# A nanobody's interface with a DUF4160 protein

## The starting interface

The starting design was a nanobody (VHH) modelled against a DUF4160 domain-containing protein from Bacteroidales. Every structure and binding outcome here was computed, not measured.

Target sequence: MGKLMLLLYFILSVFPADATENRRHIHVVRRGSKKSHRGDTVAKIWIEQNGEKKIEVAWSELNADEEAEVLKAIDEHWEELNKLIDQVFAGKKIQIKRIK

Starting nanobody: EVQLVESGGGLVQPGRSLTLSCAASGFTVSDYIMTWYRQAPGKQRELVAFILDIRREYADSVKGRFTISRDNAKNSIYLQMNSLRPEDTALYYCAAESTRIDDDDDVYEYWGQGTQVTVSS

Folding the sequences together gives this model.
Amino acid sequence: MGKLMLLLYFILSVFPADATENRRHIHVVRRGSKKSHRGDTVAKIWIEQNGEKKIEVAWSELNADEEAEVLKAIDEHWEELNKLIDQVFAGKKIQIKRIK
Amino acid sequence: EVQLVESGGGLVQPGRSLTLSCAASGFTVSDYIMTWYRQAPGKQRELVAFILDIRREYADSVKGRFTISRDNAKNSIYLQMNSLRPEDTALYYCAAESTRIDDDDDVYEYWGQGTQVTVSS
């Protein structure tokens, strides 16, 4: 799992297995679980369509305030997130110093 | 070999202050996401604060009253709790989460046993 950004209650992440998908997305993972981060995924957010910036909820278990906070963070950091996703999909190791 | 040991809990009156400590061994605290959680009886565990590098974040319920800090020389983190309220009564846990993505392992949070804070008049 590629940890892209650290929020107060969530981690924005990607899974390397998703590198071959046509439409780029981010998994939202709830913090504080003793289980796998994949098992704690609470939302999936599309971040582009046809190469253009488009932030769209695919599915979400978040409440309205949580969802708004996550979407704002993705919108504000869209370019940085894409650079981090590119690195993860290229097989690069990234460290938390790049995760906000 | 990894240990997190919390200390500094106790019984205090509302409005007073406490400082919690968490001493770590088996890893370097500056390399991890260090988090304070708390759990009151019959309630779900909630995040209180975390520290990563220079970044410090707080739950809204404690913002302005609590301060997280780190002492790398002592390999420890602290929680300064001011203006304590009865709703701050809980078992407080220190936790450590890895920042590396090159592990195939599940996210491992190392947890201490906790230190009790009771705010009562």

Numbering runs sequentially along each chain, not by an antibody scheme. Target residues are labelled as such, and all others are the nanobody's.

Ile33 in CDR1, Leu47 in the framework and Phe50 in CDR2 together covered a hydrophobic patch formed by target Leu6, Leu8 and Tyr9. Thr35 hydrogen-bonded to target Arg31, while Glu97 in CDR3 formed salt bridges with target Lys3 and Arg31. Further along CDR3, Thr99 paired backbone to backbone with target Ile96. Framework residues Tyr37 and Trp111 rested against the loop bearing target Gly32 and Lys34.

Each mutant was built on the best design so far, called the baseline, and compared with it.

## CDR2, CDR3 and the ends of the target chain

Carrying Arg55Gly + Ile101Gly, the modelled complex appeared more stable than the starting one. Arg55 in CDR2 had hydrogen-bonded to the backbone of target Leu6 and Lys100, and Ile101 in CDR3 had leaned on target Gly2, Lys93 and Ile94. The glycines only grazed the target, but target Arg98 gained packing from Phe50 and a salt bridge from Glu57. Removing bulk may have let the loops settle differently, though neither replacement can be credited alone. This mutant became the baseline.

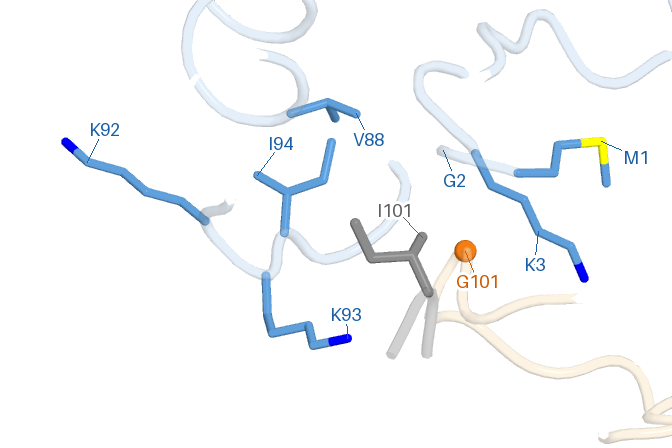
Ile101Gly near target Gly2, Lys93 and Ile94, with the old side chain gray, the new residue orange and the target's residues blue. In every panel, a dashed line is a polar contact in that particular model; some don't hold up in repeat predictions, and the text doesn't count them.

After Glu97Tyr + Ser98Gln, predicted binding moved sharply downward. In CDR3, Glu97 had paired with target Arg31, and the backbone of Ser98 had hydrogen-bonded to target Lys3. The mutant could not be placed reliably, so its contacts are unknown. Trading a carboxylate for a bulky neutral ring beside basic residues is a plausible cause.

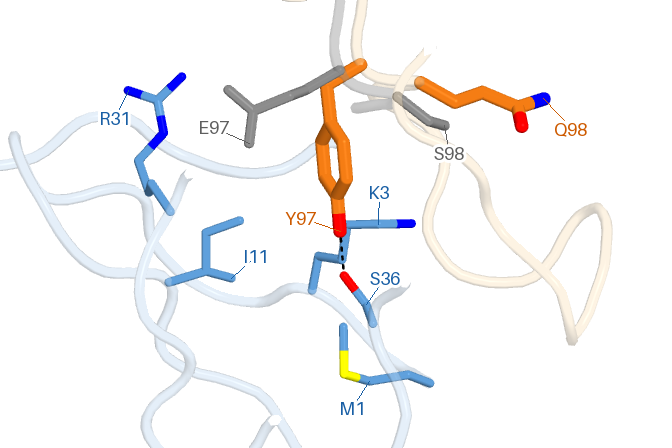
Glu97Tyr + Ser98Gln near target Lys3, Ile11 and Arg31.

Relative to the baseline, Phe50Gln + Tyr108Thr lowered predicted affinity. The Phe50 ring had touched target Leu6, Leu8, Arg31 and Arg98, whereas glutamine packed only against target Leu8 and hydrogen-bonded to target Arg31. In CDR3, Thr108 gave up the tyrosine's contact with target His37. Ile33, Thr35 and Ser98 also lost interactions, and new packing elsewhere apparently did not make up for removing the aromatic rings.

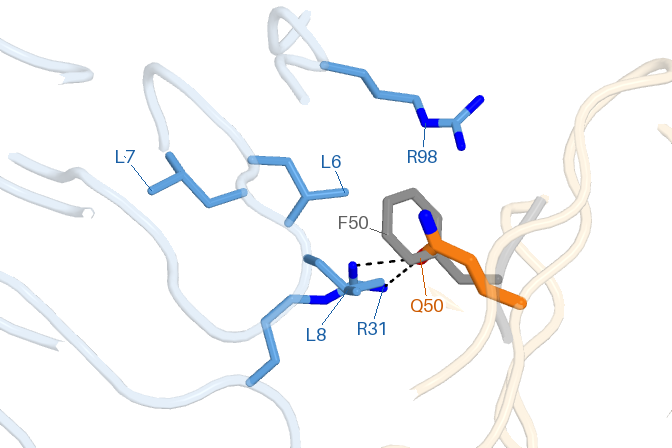
Phe50Gln among target Leu6, Leu8, Arg31 and Arg98.

Glu57Gln + Gly101Asn seemed to hurt binding in the prediction. In CDR2, position 57 exchanged its salt bridge with target Arg98 for a hydrogen bond to the backbone of target Ile99. Asn101 added packing and hydrogen bonds to the backbone of target Lys3 and Ile94. The lost charge pair may have outweighed these additions.

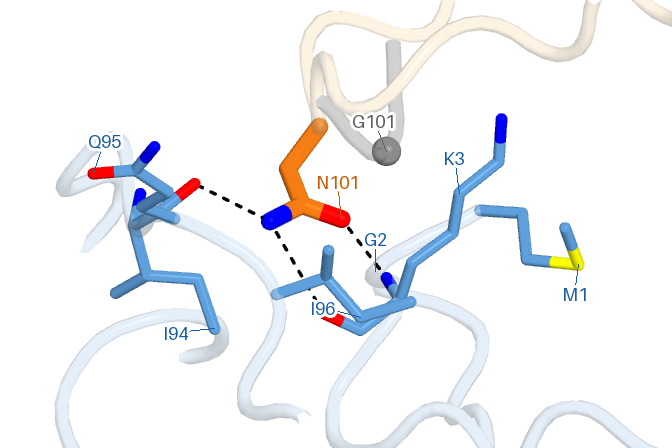
Gly101Asn beside target Gly2, Lys3 and Ile94.

Against the baseline, Ile33Val + Gly55Tyr likely lost on predicted binding. Valine, one carbon smaller, still reached target Leu6 but no longer target Ile96. Tyr55 lay against target Arg98 and Lys100, where glycine had offered almost nothing. Either thinner hydrophobic packing or the new ring could have been responsible.

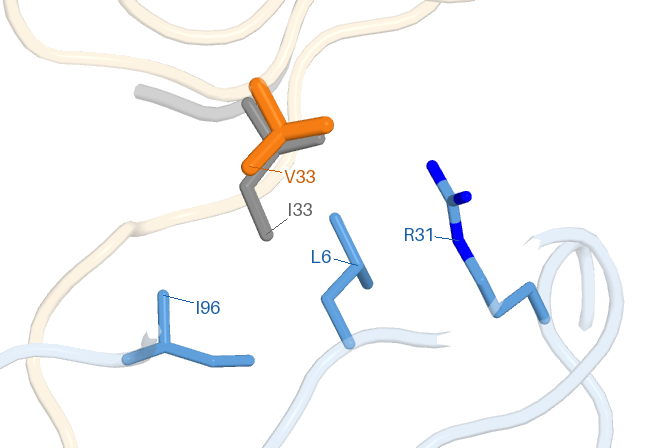
Ile33Val near target Leu6, Arg31 and Ile96.

With Glu57Gln alone, the computed complex appeared less stable than the baseline. The salt bridge to target Arg98 again gave way to a hydrogen bond with the backbone of target Ile99. Because glutamine is about the size of glutamate but neutral, this comparison suggests that the charge mattered in this baseline.

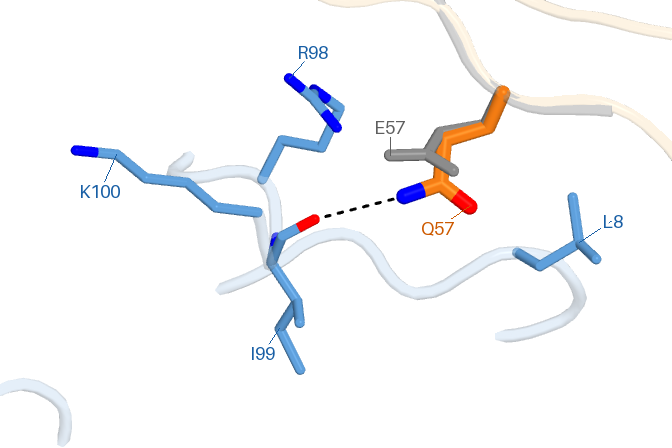
Glu57Gln beside target Arg98, Ile99 and Lys100.

## Around target Met1, Leu8 and Ile96

Per the model, Asp103Tyr moved binding neither up nor down to any clear degree. Both side chains at this CDR3 position merely brushed target Met1, which may explain why such different chemistry was tolerated. Gly101 gained backbone hydrogen bonds to target Lys3 and Ile94 without evident benefit, and the replacement was not kept.

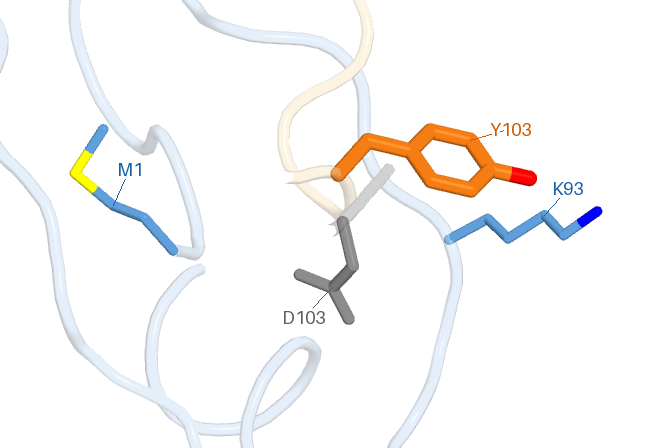
Asp103Tyr near target Met1 and Lys93, with the old binder laid onto the new pose.

Ala59Glu kept predicted affinity at about the baseline level. Alanine and glutamate alike only skimmed target Leu8 and Tyr9 from CDR2. The added negative charge found no basic partner there, and Ala59 stayed.

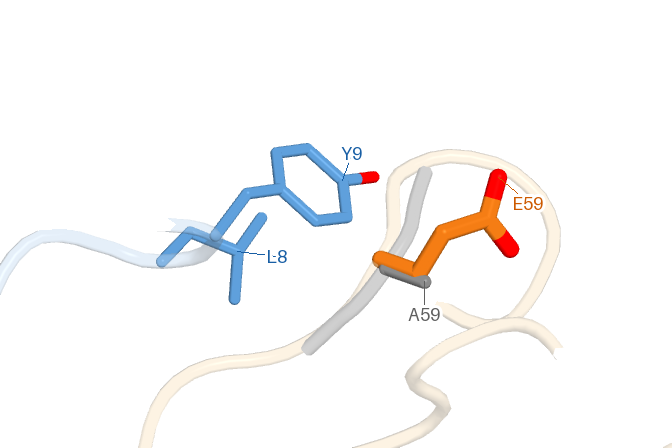
Ala59Glu beside target Leu8 and Tyr9.

Leu52Ile + Asp102Leu seemed neutral for modelled binding. Ile52 in CDR2 sat more closely against target Leu6 and Arg98 than leucine had. In CDR3, Leu102 gave up the aspartate's salt bridge with target Lys93 and only grazed target Met1. A gain and a loss may have cancelled, or both may have been small. Neither replacement was carried forward.

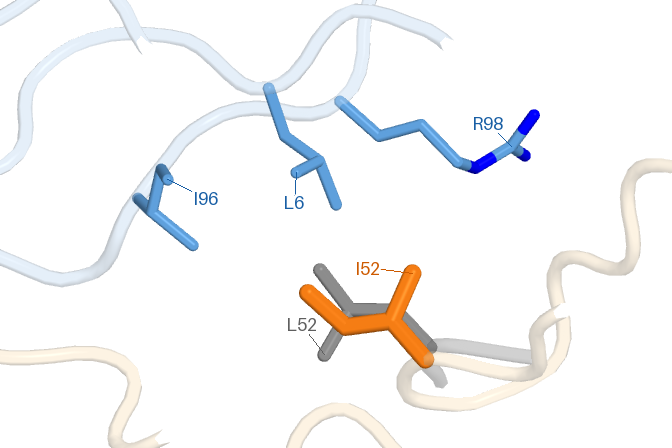
Leu52Ile near target Leu6, Ile96 and Arg98.

Glu57Gln + Thr99Ile likely lost to the baseline on predicted binding, and by a wide margin. Gln57 again lacked the salt bridge, while Ile99 kept the backbone pairing with target Ile96 but lost threonine's packing there. The pose shifted, Phe50 parted from target Arg98, and Ser98 lost its hydrogen bond to target Lys3. Since Glu57Gln alone had cost less, the larger, nonpolar isoleucine probably added to the damage.

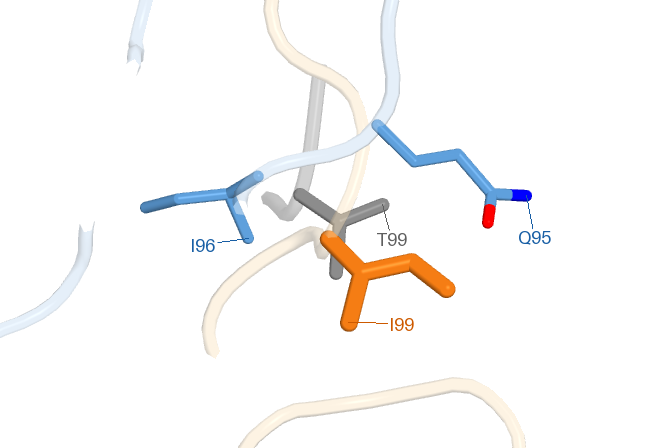
Thr99Ile beside target Gln95 and Ile96.

## The hydrophobic patch and target Arg31

Carrying Phe50Arg + Asp103Met, the modelled complex appeared far less stable than the baseline. No dependable binding arrangement emerged. Position 103 had hardly touched the target and had tolerated tyrosine, so suspicion falls on Arg50. It replaced a ring seated among target Leu6, Leu8, Arg31 and Arg98 with a positive charge, which would suit neither leucines nor arginines.

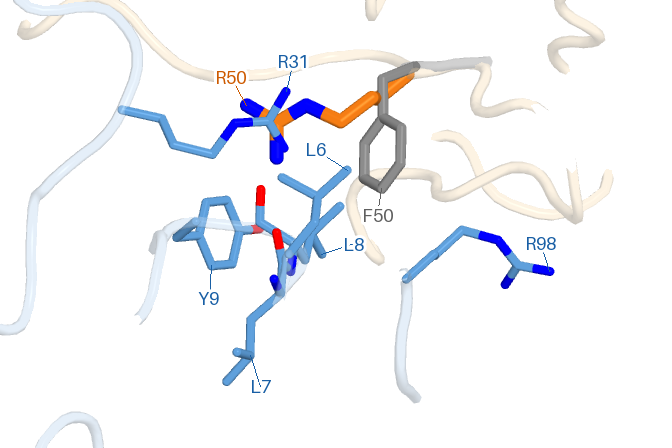
Phe50Arg laid onto the earlier design's pose, near target Leu6, Leu8, Arg31 and Arg98.

After Thr35Arg + Tyr108Gln, computed binding fell steeply. Thr35 in CDR1 had hydrogen-bonded to target Arg31, and Tyr108 had rested on target His37. The mutant's position on the target was uncertain. A long cation beside target Arg31 could cause crowding and repulsion, although losing the tyrosine ring may also have counted.

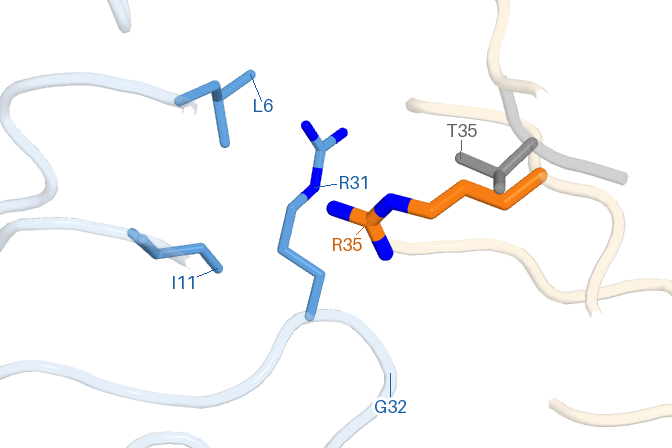
Thr35Arg near target Leu6, Ile11, Arg31 and Gly32.

Compared with the baseline, Tyr58Gly lowered predicted affinity. Tyr58 had made only glancing contact with target Leu8, and glycine made none consistently, so the contacts do not explain the result. The tyrosine may have helped hold CDR2 in shape.

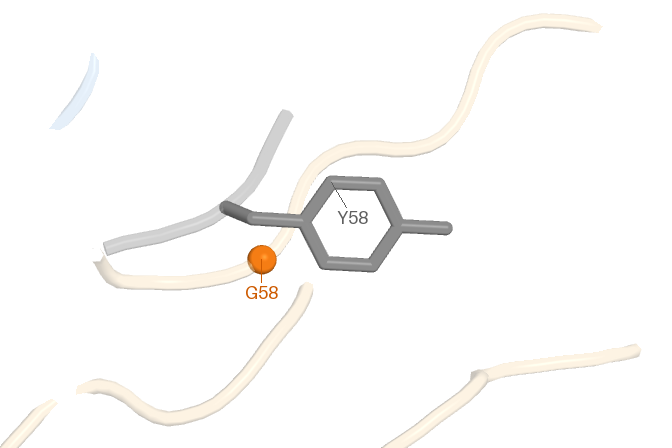
Tyr58Gly, with no target residue close enough to be drawn.

Ile33Val + Glu97Gln seemed to hurt modelled binding. Val33 again fell short of target Ile96, and Thr99 lost its packing there too. Neutral Gln97 gave up the salt bridge with target Arg31 and sat loosely near target Lys3, Leu6 and Ile11. This fits a preference for an acid at position 97, but Ile33Val may share the blame.

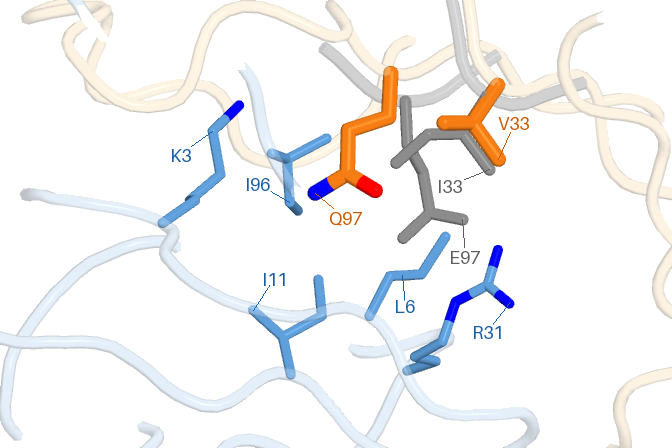
Ile33Val + Glu97Gln near target Lys3, Leu6, Arg31 and Ile96.

## The CDR2 turn and the acidic stretch of CDR3

Against the baseline, Ile54Arg + Gly101Gln likely won on predicted binding. Position 54 in CDR2 had no persistent target contact before or after, whereas Gln101 reached beyond glycine's range to hydrogen-bond with the backbone of target Lys92. Asp102, Asp105 and Asp106 gained contacts with target Met1, Phe15 and Lys35, respectively, while Thr99 lost its backbone pairing with target Ile96. The contacts point toward CDR3, but the replacements were not tested separately. Both entered the new baseline.

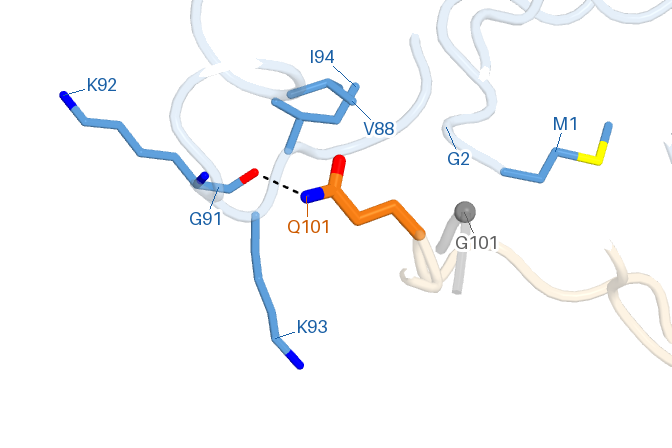
Gly101Gln near target Met1, Lys92, Lys93 and Ile94.

With Thr99Tyr + Asp105Glu, the predicted complex appeared far less stable than this new baseline. Tyr99 still lay against target Ile96. Asp105 had touched target Phe15 and formed a salt bridge with target Arg38, but the longer glutamate held no lasting contact. Asp104 and Asp106 also lost their interactions with target Met1 and Lys35, respectively. Either replacement might have dislodged this stretch, and gains around target Lys3 and Lys34 apparently did not compensate.

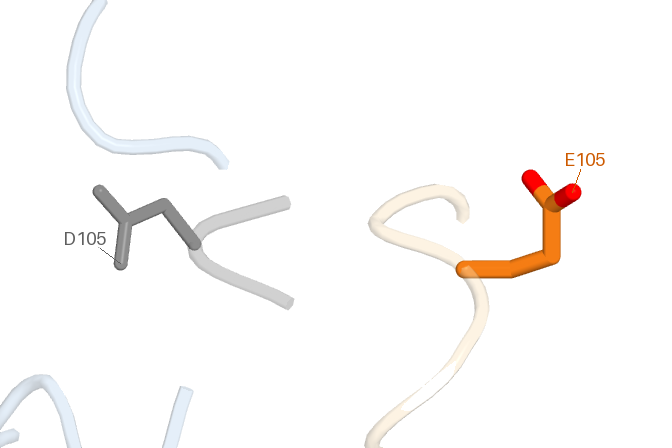
Asp105Glu, with the old binder laid onto the new pose and no target residue close enough to be drawn.

Per the model, Glu57Leu + Glu97Asp moved binding far downward. The glutamates had formed salt bridges with target Arg98 and Arg31, respectively, and the mutant had no trustworthy placement. Leucine cannot form a salt bridge, and aspartate, though still acidic, may have been too short to do so.

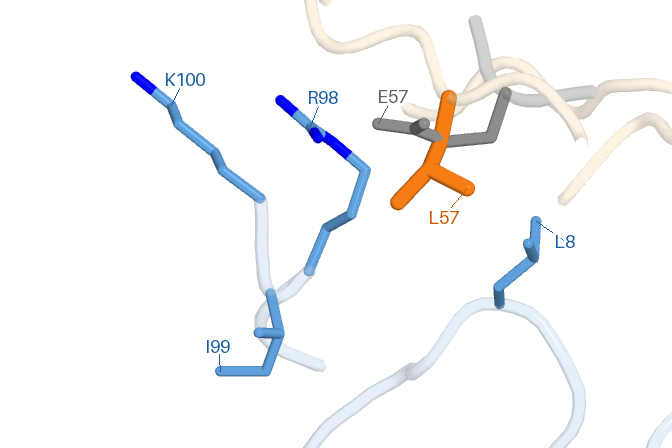
Glu57Leu near target Leu8, Arg98 and Lys100.

Gly55Arg raised predicted affinity above the baseline. Where glycine had just brushed target Arg98, the restored arginine hydrogen-bonded to the backbone of target Leu6, as in the starting design. Target Arg98 changed partners, leaving Phe50 and Glu57 for Ser30, Leu52 and Asp53. The Glu57 salt bridge was thus dispensable in this setting, and the first mutant's gain may have owed more to Ile101Gly than to Arg55Gly. Arg55 was carried forward.

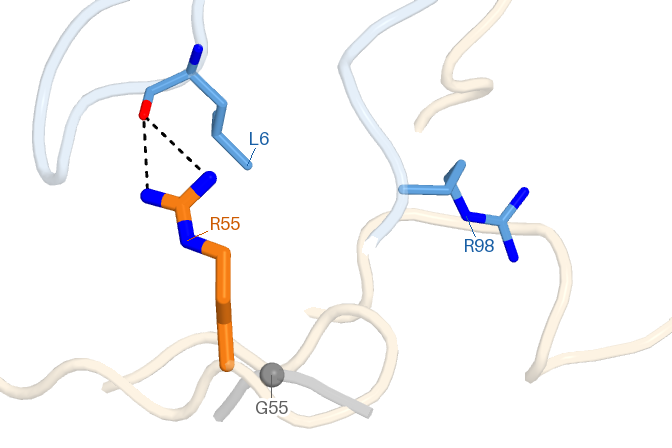
Gly55Arg near target Leu6 and Arg98.

Against that baseline, Arg55Val likely lost on computed binding. Valine leaned on target Arg98 but could not supply the hydrogen bond to target Leu6. Ser30 and Asp53 also lost hydrogen bonds to target Arg98 and Ile99, respectively. A long hydrogen-bond donor apparently suited this position better than a short hydrophobe, and Arg55 stayed.

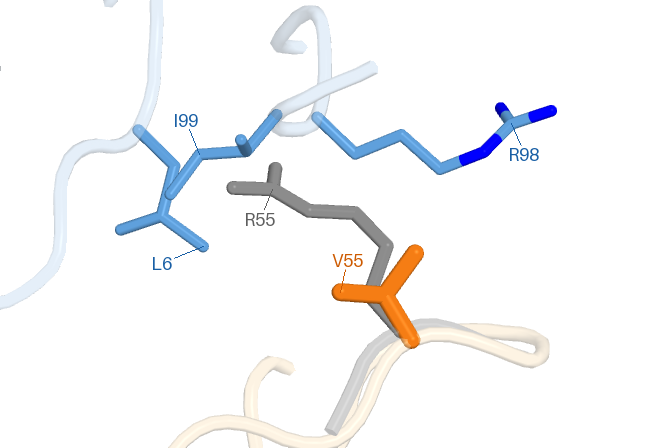
Arg55Val near target Leu6, Arg98 and Ile99.

## The whole interface

The best design of the series was the Gly55Arg mutant, whose predicted binding was far better than the start's and whose interface was modelled with confidence. Because position 55 had returned to arginine, its net difference from the start was Ile54Arg + Ile101Gln.

Final nanobody: EVQLVESGGGLVQPGRSLTLSCAASGFTVSDYIMTWYRQAPGKQRELVAFILDRRREYADSVKGRFTISRDNAKNSIYLQMNSLRPEDTALYYCAAESTRQDDDDDVYEYWGQGTQVTVSS

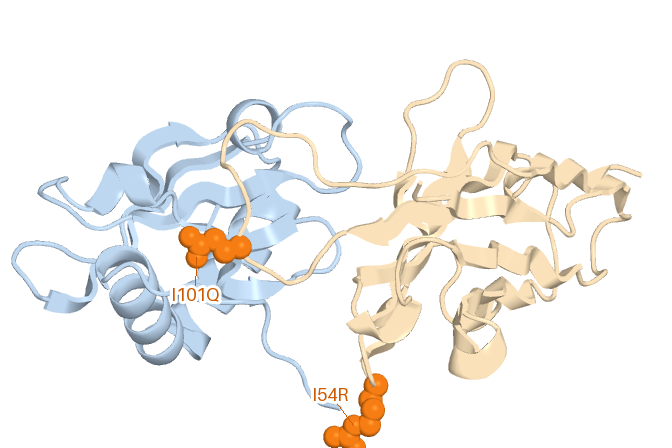
The whole final complex, with the target pale blue, the binder pale orange and the side chains that differ from the start as orange spheres.

In this complex, Arg54 lay against target Lys100 and hydrogen-bonded to its backbone. Gln101 touched target Met1 and Gly2 and bonded to the backbone of target Ile94, while Thr99 again paired with target Ile96.

The predictions favor a binder that covers target Leu6, Leu8 and Tyr9 with hydrophobic side chains, here Ile33, Leu47 and the aromatic Phe50, and meets the surrounding basic residues with well-placed acids. In the final design, Glu97 and Asp102 paired with target Lys3, Asp53 with target Arg98, and Asp104 with target Arg38, although such partners shifted between baselines. The predictions also favor long polar side chains that reach the target's backbone: arginine at 55 and, supported only as a pair, arginine at 54 with glutamine at 101.

Mostly on the evidence of paired replacements, they favor keeping small threonines at 35 and 99, glutamate at 97, aspartate at 105 and tyrosines at 58 and 108. Positions 59 and 103 appeared tolerant. The changes they disfavor are adding positive charge beside target Arg31, thinning the hydrophobic cover, and neutralizing Glu57 while it is the partner of target Arg98.